The starting design is an antibody Fv that sits against a strand and the glycine-rich tail of ThiS, a bacterial thiamine biosynthesis protein.

Target: MQNAIKIHVNGEARTCRSGATVSDLLTELDIKTERVAVELNLEILDRAALGQRQIKDGDRVEIMSFIGGGSF

Starting design: VH: EVQLQQSGPELVKPGASVKISCKASGYTFKKHATHWVKQSHGKSLEWVGYTFAVLGLTGYNQKFKSKATLTLDNSSRTAYMELRSLTSEDSAVYYCVRNDNRYPFDGIFYWGQGTTLTVSS VL: DIKMTQSPSSMYASLGERVTITCKASQGISNYLSWFQQKPGKSPKTLIYRASNLADGVPSRFSGSGSGQDYSLTISSLEYEDMGIYYCLQFDSVPLTFGAGTKLELK

Heavy-chain CDR-H3 pairs backbone to backbone with target I63 and S65, CDR-H2 covers target A37, I44 and F66, and the light chain follows the tail. Numbering is sequential along each chain. The structures are modeled, so every binding effect is a prediction. Each mutant is compared with the parent sequence, the best so far.

Would heavy-chain Y to G at position 103 and light-chain F to N at position 91 hurt binding? No, it is predicted to hold steady. The tyrosine's contacts with target I31, V36, I63 and M64 vanish, and position 91 trades target G68 for R35. The pose shifts and heavy-chain D106 forms a salt bridge with target R35, perhaps compensating.

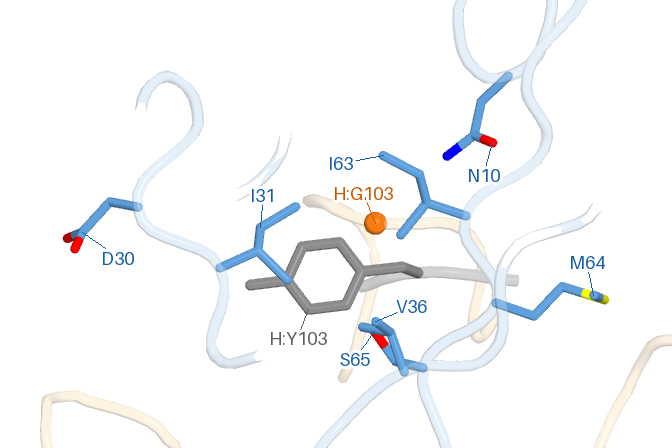
Heavy-chain Y to G at position 103 near target N10, I31 and I63, with the old side chain gray, the new orange and the target blue. Throughout, dashed lines are the polar contacts of just the one model drawn; only those that persist from model to model count as bonds in the text.

Gain, loss or no change from light-chain Y to T at position 32 and S to H at position 93? No real change is predicted. Threonine keeps target G68 but loses G69, while histidine only grazes target R35, as serine did S71.

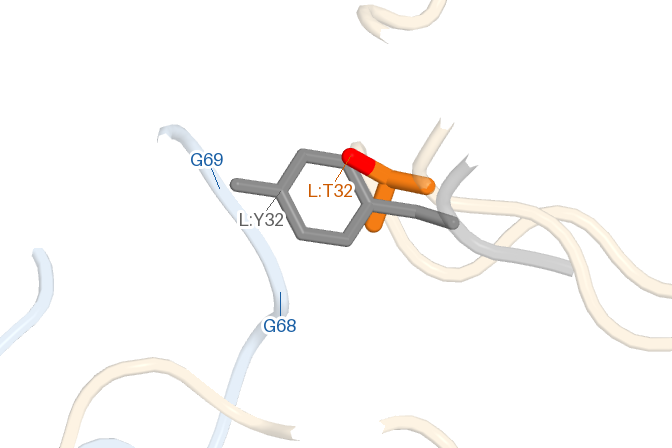
Light-chain Y to T at position 32 beside target G68 and G69.

What happens with heavy-chain Y to L at position 50 and L to F at position 57, plus light-chain S to Y at position 93? Predicted binding stays put. Both heavy-chain positions let go of target F66, but the new tyrosine lies against target G70, possibly offsetting that.

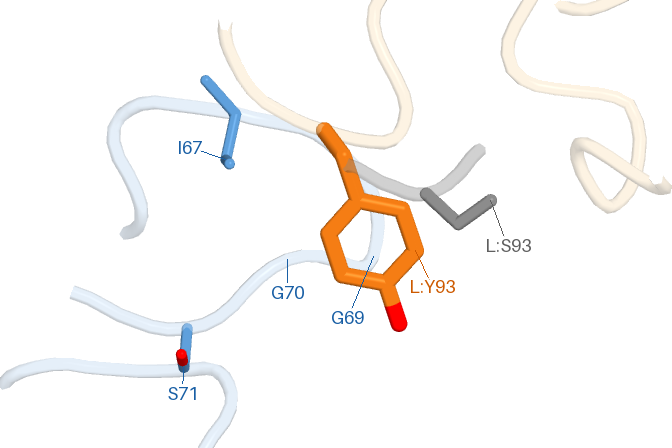
Light-chain S to Y at position 93 near target G70 and S71.

Would binding suffer from heavy-chain L to N at position 55, Y to D at position 103 and F to I at position 105? Yes, it is expected to weaken, and no reliable pose emerges. The original residues cover target A37, I31 and I67, respectively, greasy surfaces that probably suit asparagine and aspartate poorly.

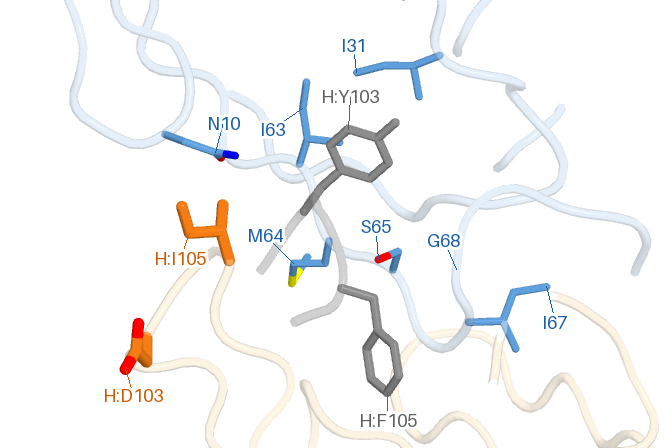
Heavy-chain Y to D at position 103 and F to I at position 105, overlaid on the parent pose near target I31 and I67.

Do heavy-chain K to R at position 31 and Y to Q at position 103, with light-chain Y to P at position 32, bring gain, loss or neither? A predicted loss, with the placement uncertain. Arginine could in principle keep lysine's salt bridge to target E39, but the rings against target I31 and G68 are gone.

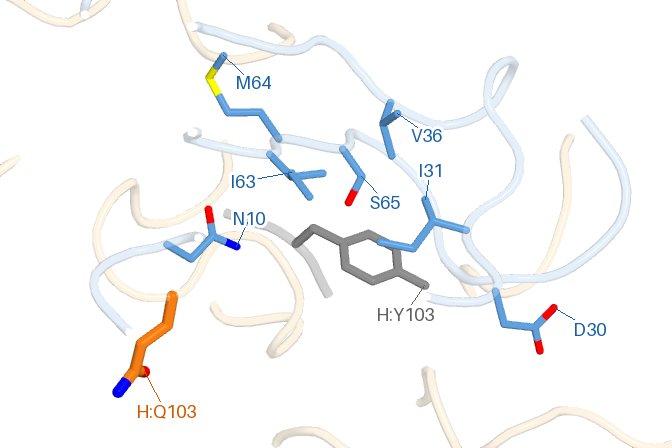
Heavy-chain Y to Q at position 103, overlaid on the parent pose near target I31 and I63.

What follows from heavy-chain V to F at position 54 and N to S at position 101? Modeled binding stays about level. Phenylalanine reaches beyond target I44 to E39 and M64. Serine keeps the backbone pairing with target S65 but drops asparagine's other contacts there, so the effects may cancel.

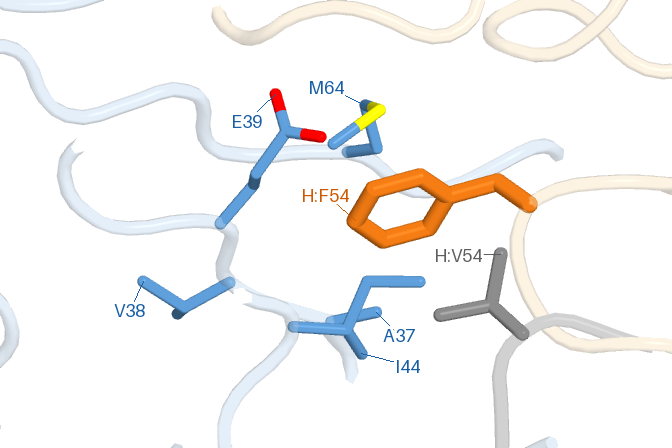
Heavy-chain V to F at position 54 beside target E39, I44 and M64.

Would heavy-chain V to D at position 54, with light-chain F to W at position 91 and S to F at position 93, weaken binding? Yes, by prediction, and the model cannot settle on a pose. Aspartate brings negative charge to valine's spot beside target I44, near acidic E39, though the bulkier light-chain residues could also crowd the tail.

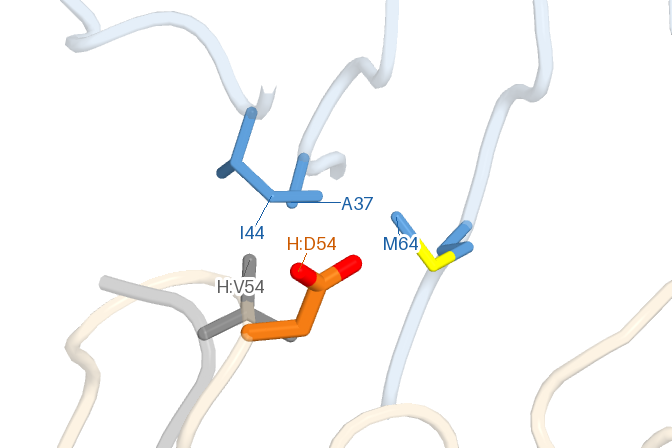
Heavy-chain V to D at position 54, overlaid on the parent pose near target I44 and M64.

Gain, loss or no change from heavy-chain L to I at position 57 and light-chain D to S at position 92? Essentially no predicted change. Position 57 switches from target F66 to F72, and position 92 loses its hydrogen bonds to target G70, suggesting they are dispensable.

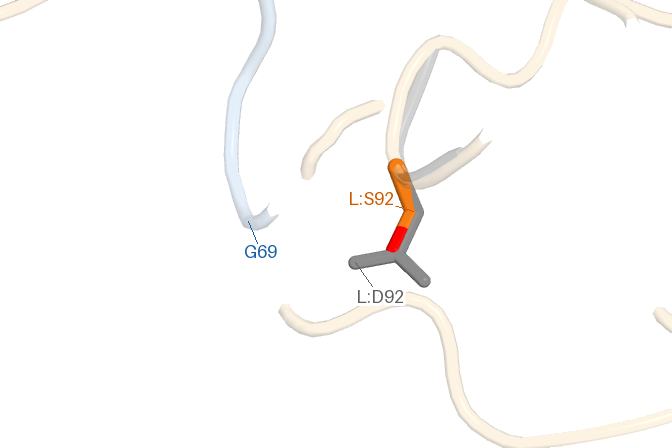
Light-chain D to S at position 92 near target G69, with the old binder overlaid on the new pose.

How does binding respond to heavy-chain F to A at position 52 and light-chain V to D at position 94? It is predicted to decrease, without a trustworthy pose. The original side chains rest against target F66 and F72, and shrinking one while charging the other plausibly spoils that hydrophobic fit.

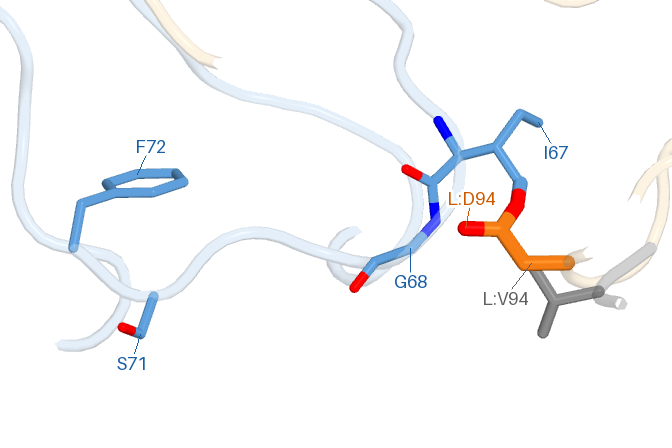
Light-chain V to D at position 94 near target I67 and F72.

Would light-chain D to S at position 92, V to I at position 94 and L to K at position 96 cost any binding? No, it should hold steady in the model. Position 92 moves from target G70 to R35, position 94 moves from target F72 to G68, and lysine hydrogen-bonds to the backbone of target I67. The flexible tail seems to accept several arrangements.

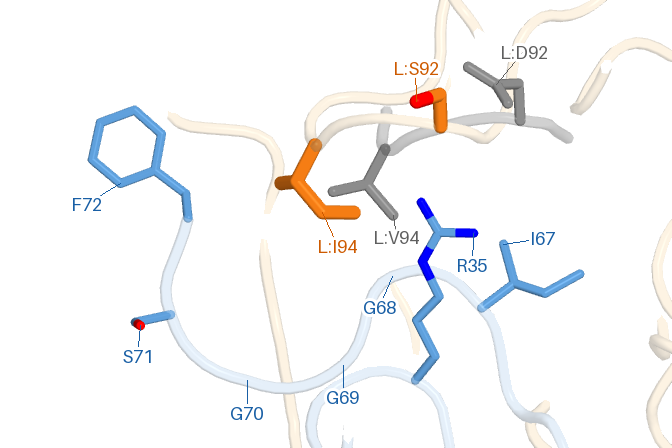
Light-chain D to S at position 92 and V to I at position 94 near target R35, G68 and F72.

Gain, loss or neither from heavy-chain N to V at position 101 and R to L at position 102? A predicted gain, making this the parent sequence. Valine keeps the backbone pairing with target S65 and adds nonpolar contact with M64. Leucine lies against target E62, whereas arginine touched N10. Heavy-chain K31 gains a salt bridge to target E62, which may also help.

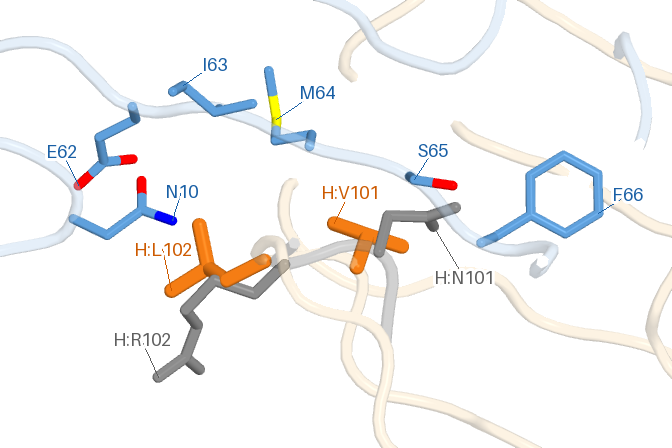
Heavy-chain N to V at position 101 and R to L at position 102 near target E62, M64 and S65.

What happens with heavy-chain K to P at position 31 and L to P at position 55? Predicted binding falls sharply, and the pose is unresolved. Proline cannot reproduce lysine's salt bridges to target E39 and E62, is unlikely to match leucine's reach to target A37, I44 and F72, and may distort both loops.

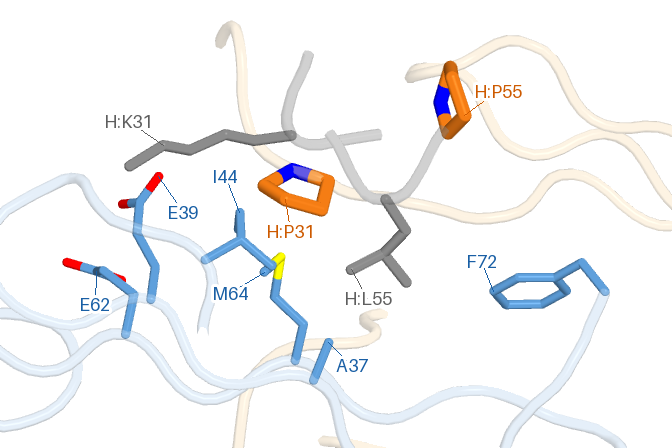
Heavy-chain K to P at position 31 and L to P at position 55 near target E39, I44 and E62.

Would binding suffer from heavy-chain A to G at position 33, L to N at position 102 and F to Y at position 105? Yes, the prediction worsens. These positions lose their hold on target F66, E62 and I67, respectively. Each becomes less hydrophobic, a plausible shared cause.

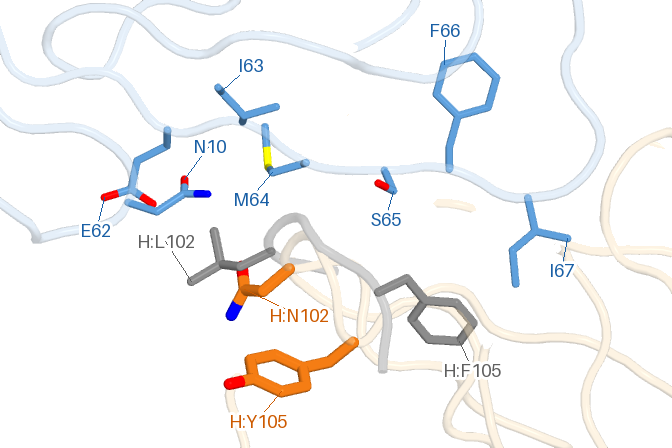
Heavy-chain L to N at position 102 and F to Y at position 105 near target E62 and I67.

Gain, loss or no change from heavy-chain K to Y at position 31, N to R at position 99 and V to S at position 101? A large predicted gain, and this mutant becomes the parent sequence. Tyrosine replaces the salt bridges by lying across target E39 and E62 and hydrogen-bonding to E39. Asparagine only brushed target F66, whereas arginine hydrogen-bonds to target S65 and leans on I67. Serine gives up target M64 but bonds further with S65. That polar network may explain the gain, though no mutation is tested alone.

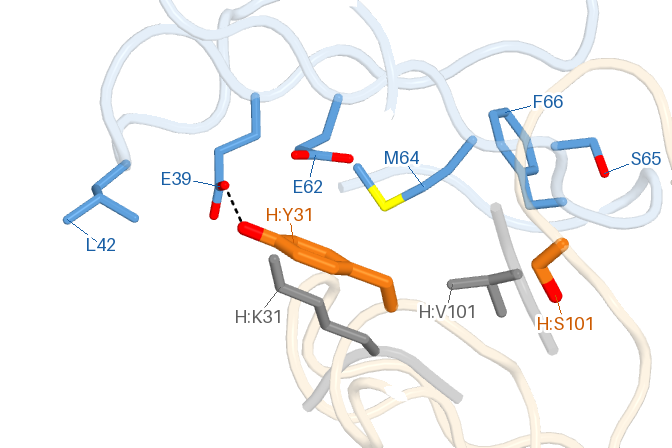
Heavy-chain K to Y at position 31 and V to S at position 101 near target E39, E62 and S65.

How does binding fare with heavy-chain Y to R at position 31, R to Y at position 99 and D to W at position 106? It is expected to drop steeply. Arginine restores a salt bridge to target E39, and tryptophan newly reaches target V36 and S65. However, positions 99 and 101 each lose some hydrogen bonding to target S65, which may outweigh the additions.

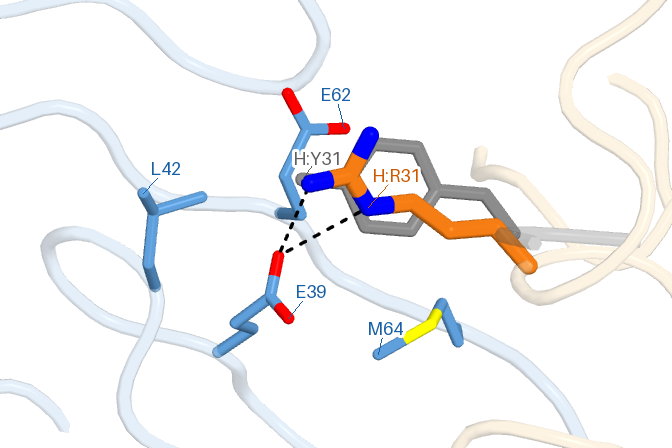
Heavy-chain Y to R at position 31 beside target E39, E62 and M64.

Would heavy-chain L to W at position 55, S to L at position 101 and Y to V at position 103 hurt binding? Yes, severely, according to the prediction. Tryptophan adds target F72 and leucine adds target I67, while valine keeps its backbone bonds but no longer reaches target L29. Heavy-chain R99 also loses its hydrogen bonds to target S65, again pointing to that network.

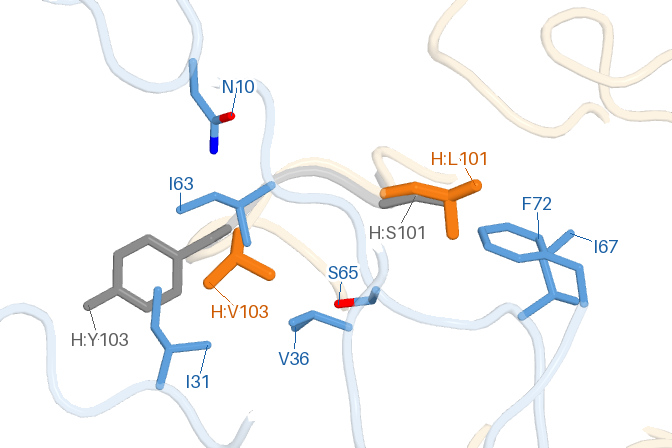
Heavy-chain Y to V at position 103 and S to L at position 101 near target I31, I63 and S65.

The best design carries heavy-chain Y31, R99, S101 and L102. It is predicted to bind far better than the start, with moderate confidence in its interface.

Final design: VH: EVQLQQSGPELVKPGASVKISCKASGYTFKYHATHWVKQSHGKSLEWVGYTFAVLGLTGYNQKFKSKATLTLDNSSRTAYMELRSLTSEDSAVYYCVRRDSLYPFDGIFYWGQGTTLTVSS VL: DIKMTQSPSSMYASLGERVTITCKASQGISNYLSWFQQKPGKSPKTLIYRASNLADGVPSRFSGSGSGQDYSLTISSLEYEDMGIYYCLQFDSVPLTFGAGTKLELK

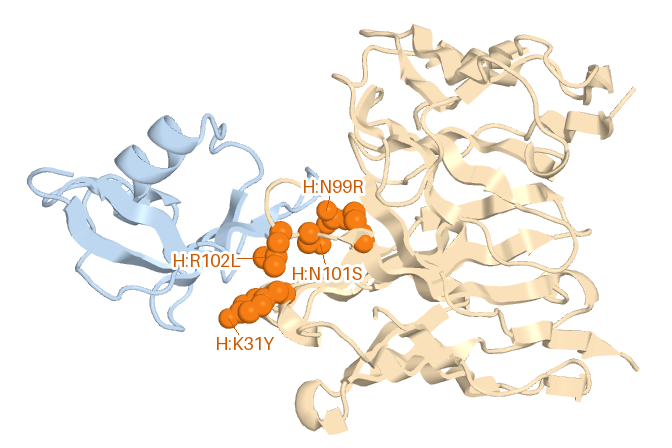
The final complex, with the target pale blue, the binder pale orange and the changed side chains as orange spheres.

The predictions favor a heavy chain that pairs with the backbone of target I63 and S65, with arginine at position 99 and a small serine at position 101 reinforcing the hold on S65. Alongside them, they favor heavy-chain tyrosine at position 31 over target E39 and E62, and hydrophobic residues at positions 52, 54 and 55 over the target's A37, I44 and M64 patch. Heavy-chain Y103 suits target L29, I31 and I63, although a glycine mutant holds level in a shifted pose. The light chain, which ends up meeting target R35 and I67, appears more forgiving.

Since the mutations always come in groups, the cautions are inferences: avoid aspartate against hydrophobic patches, proline in the contacting loops, and extra bulk that comes at the expense of hydrogen bonds to target S65.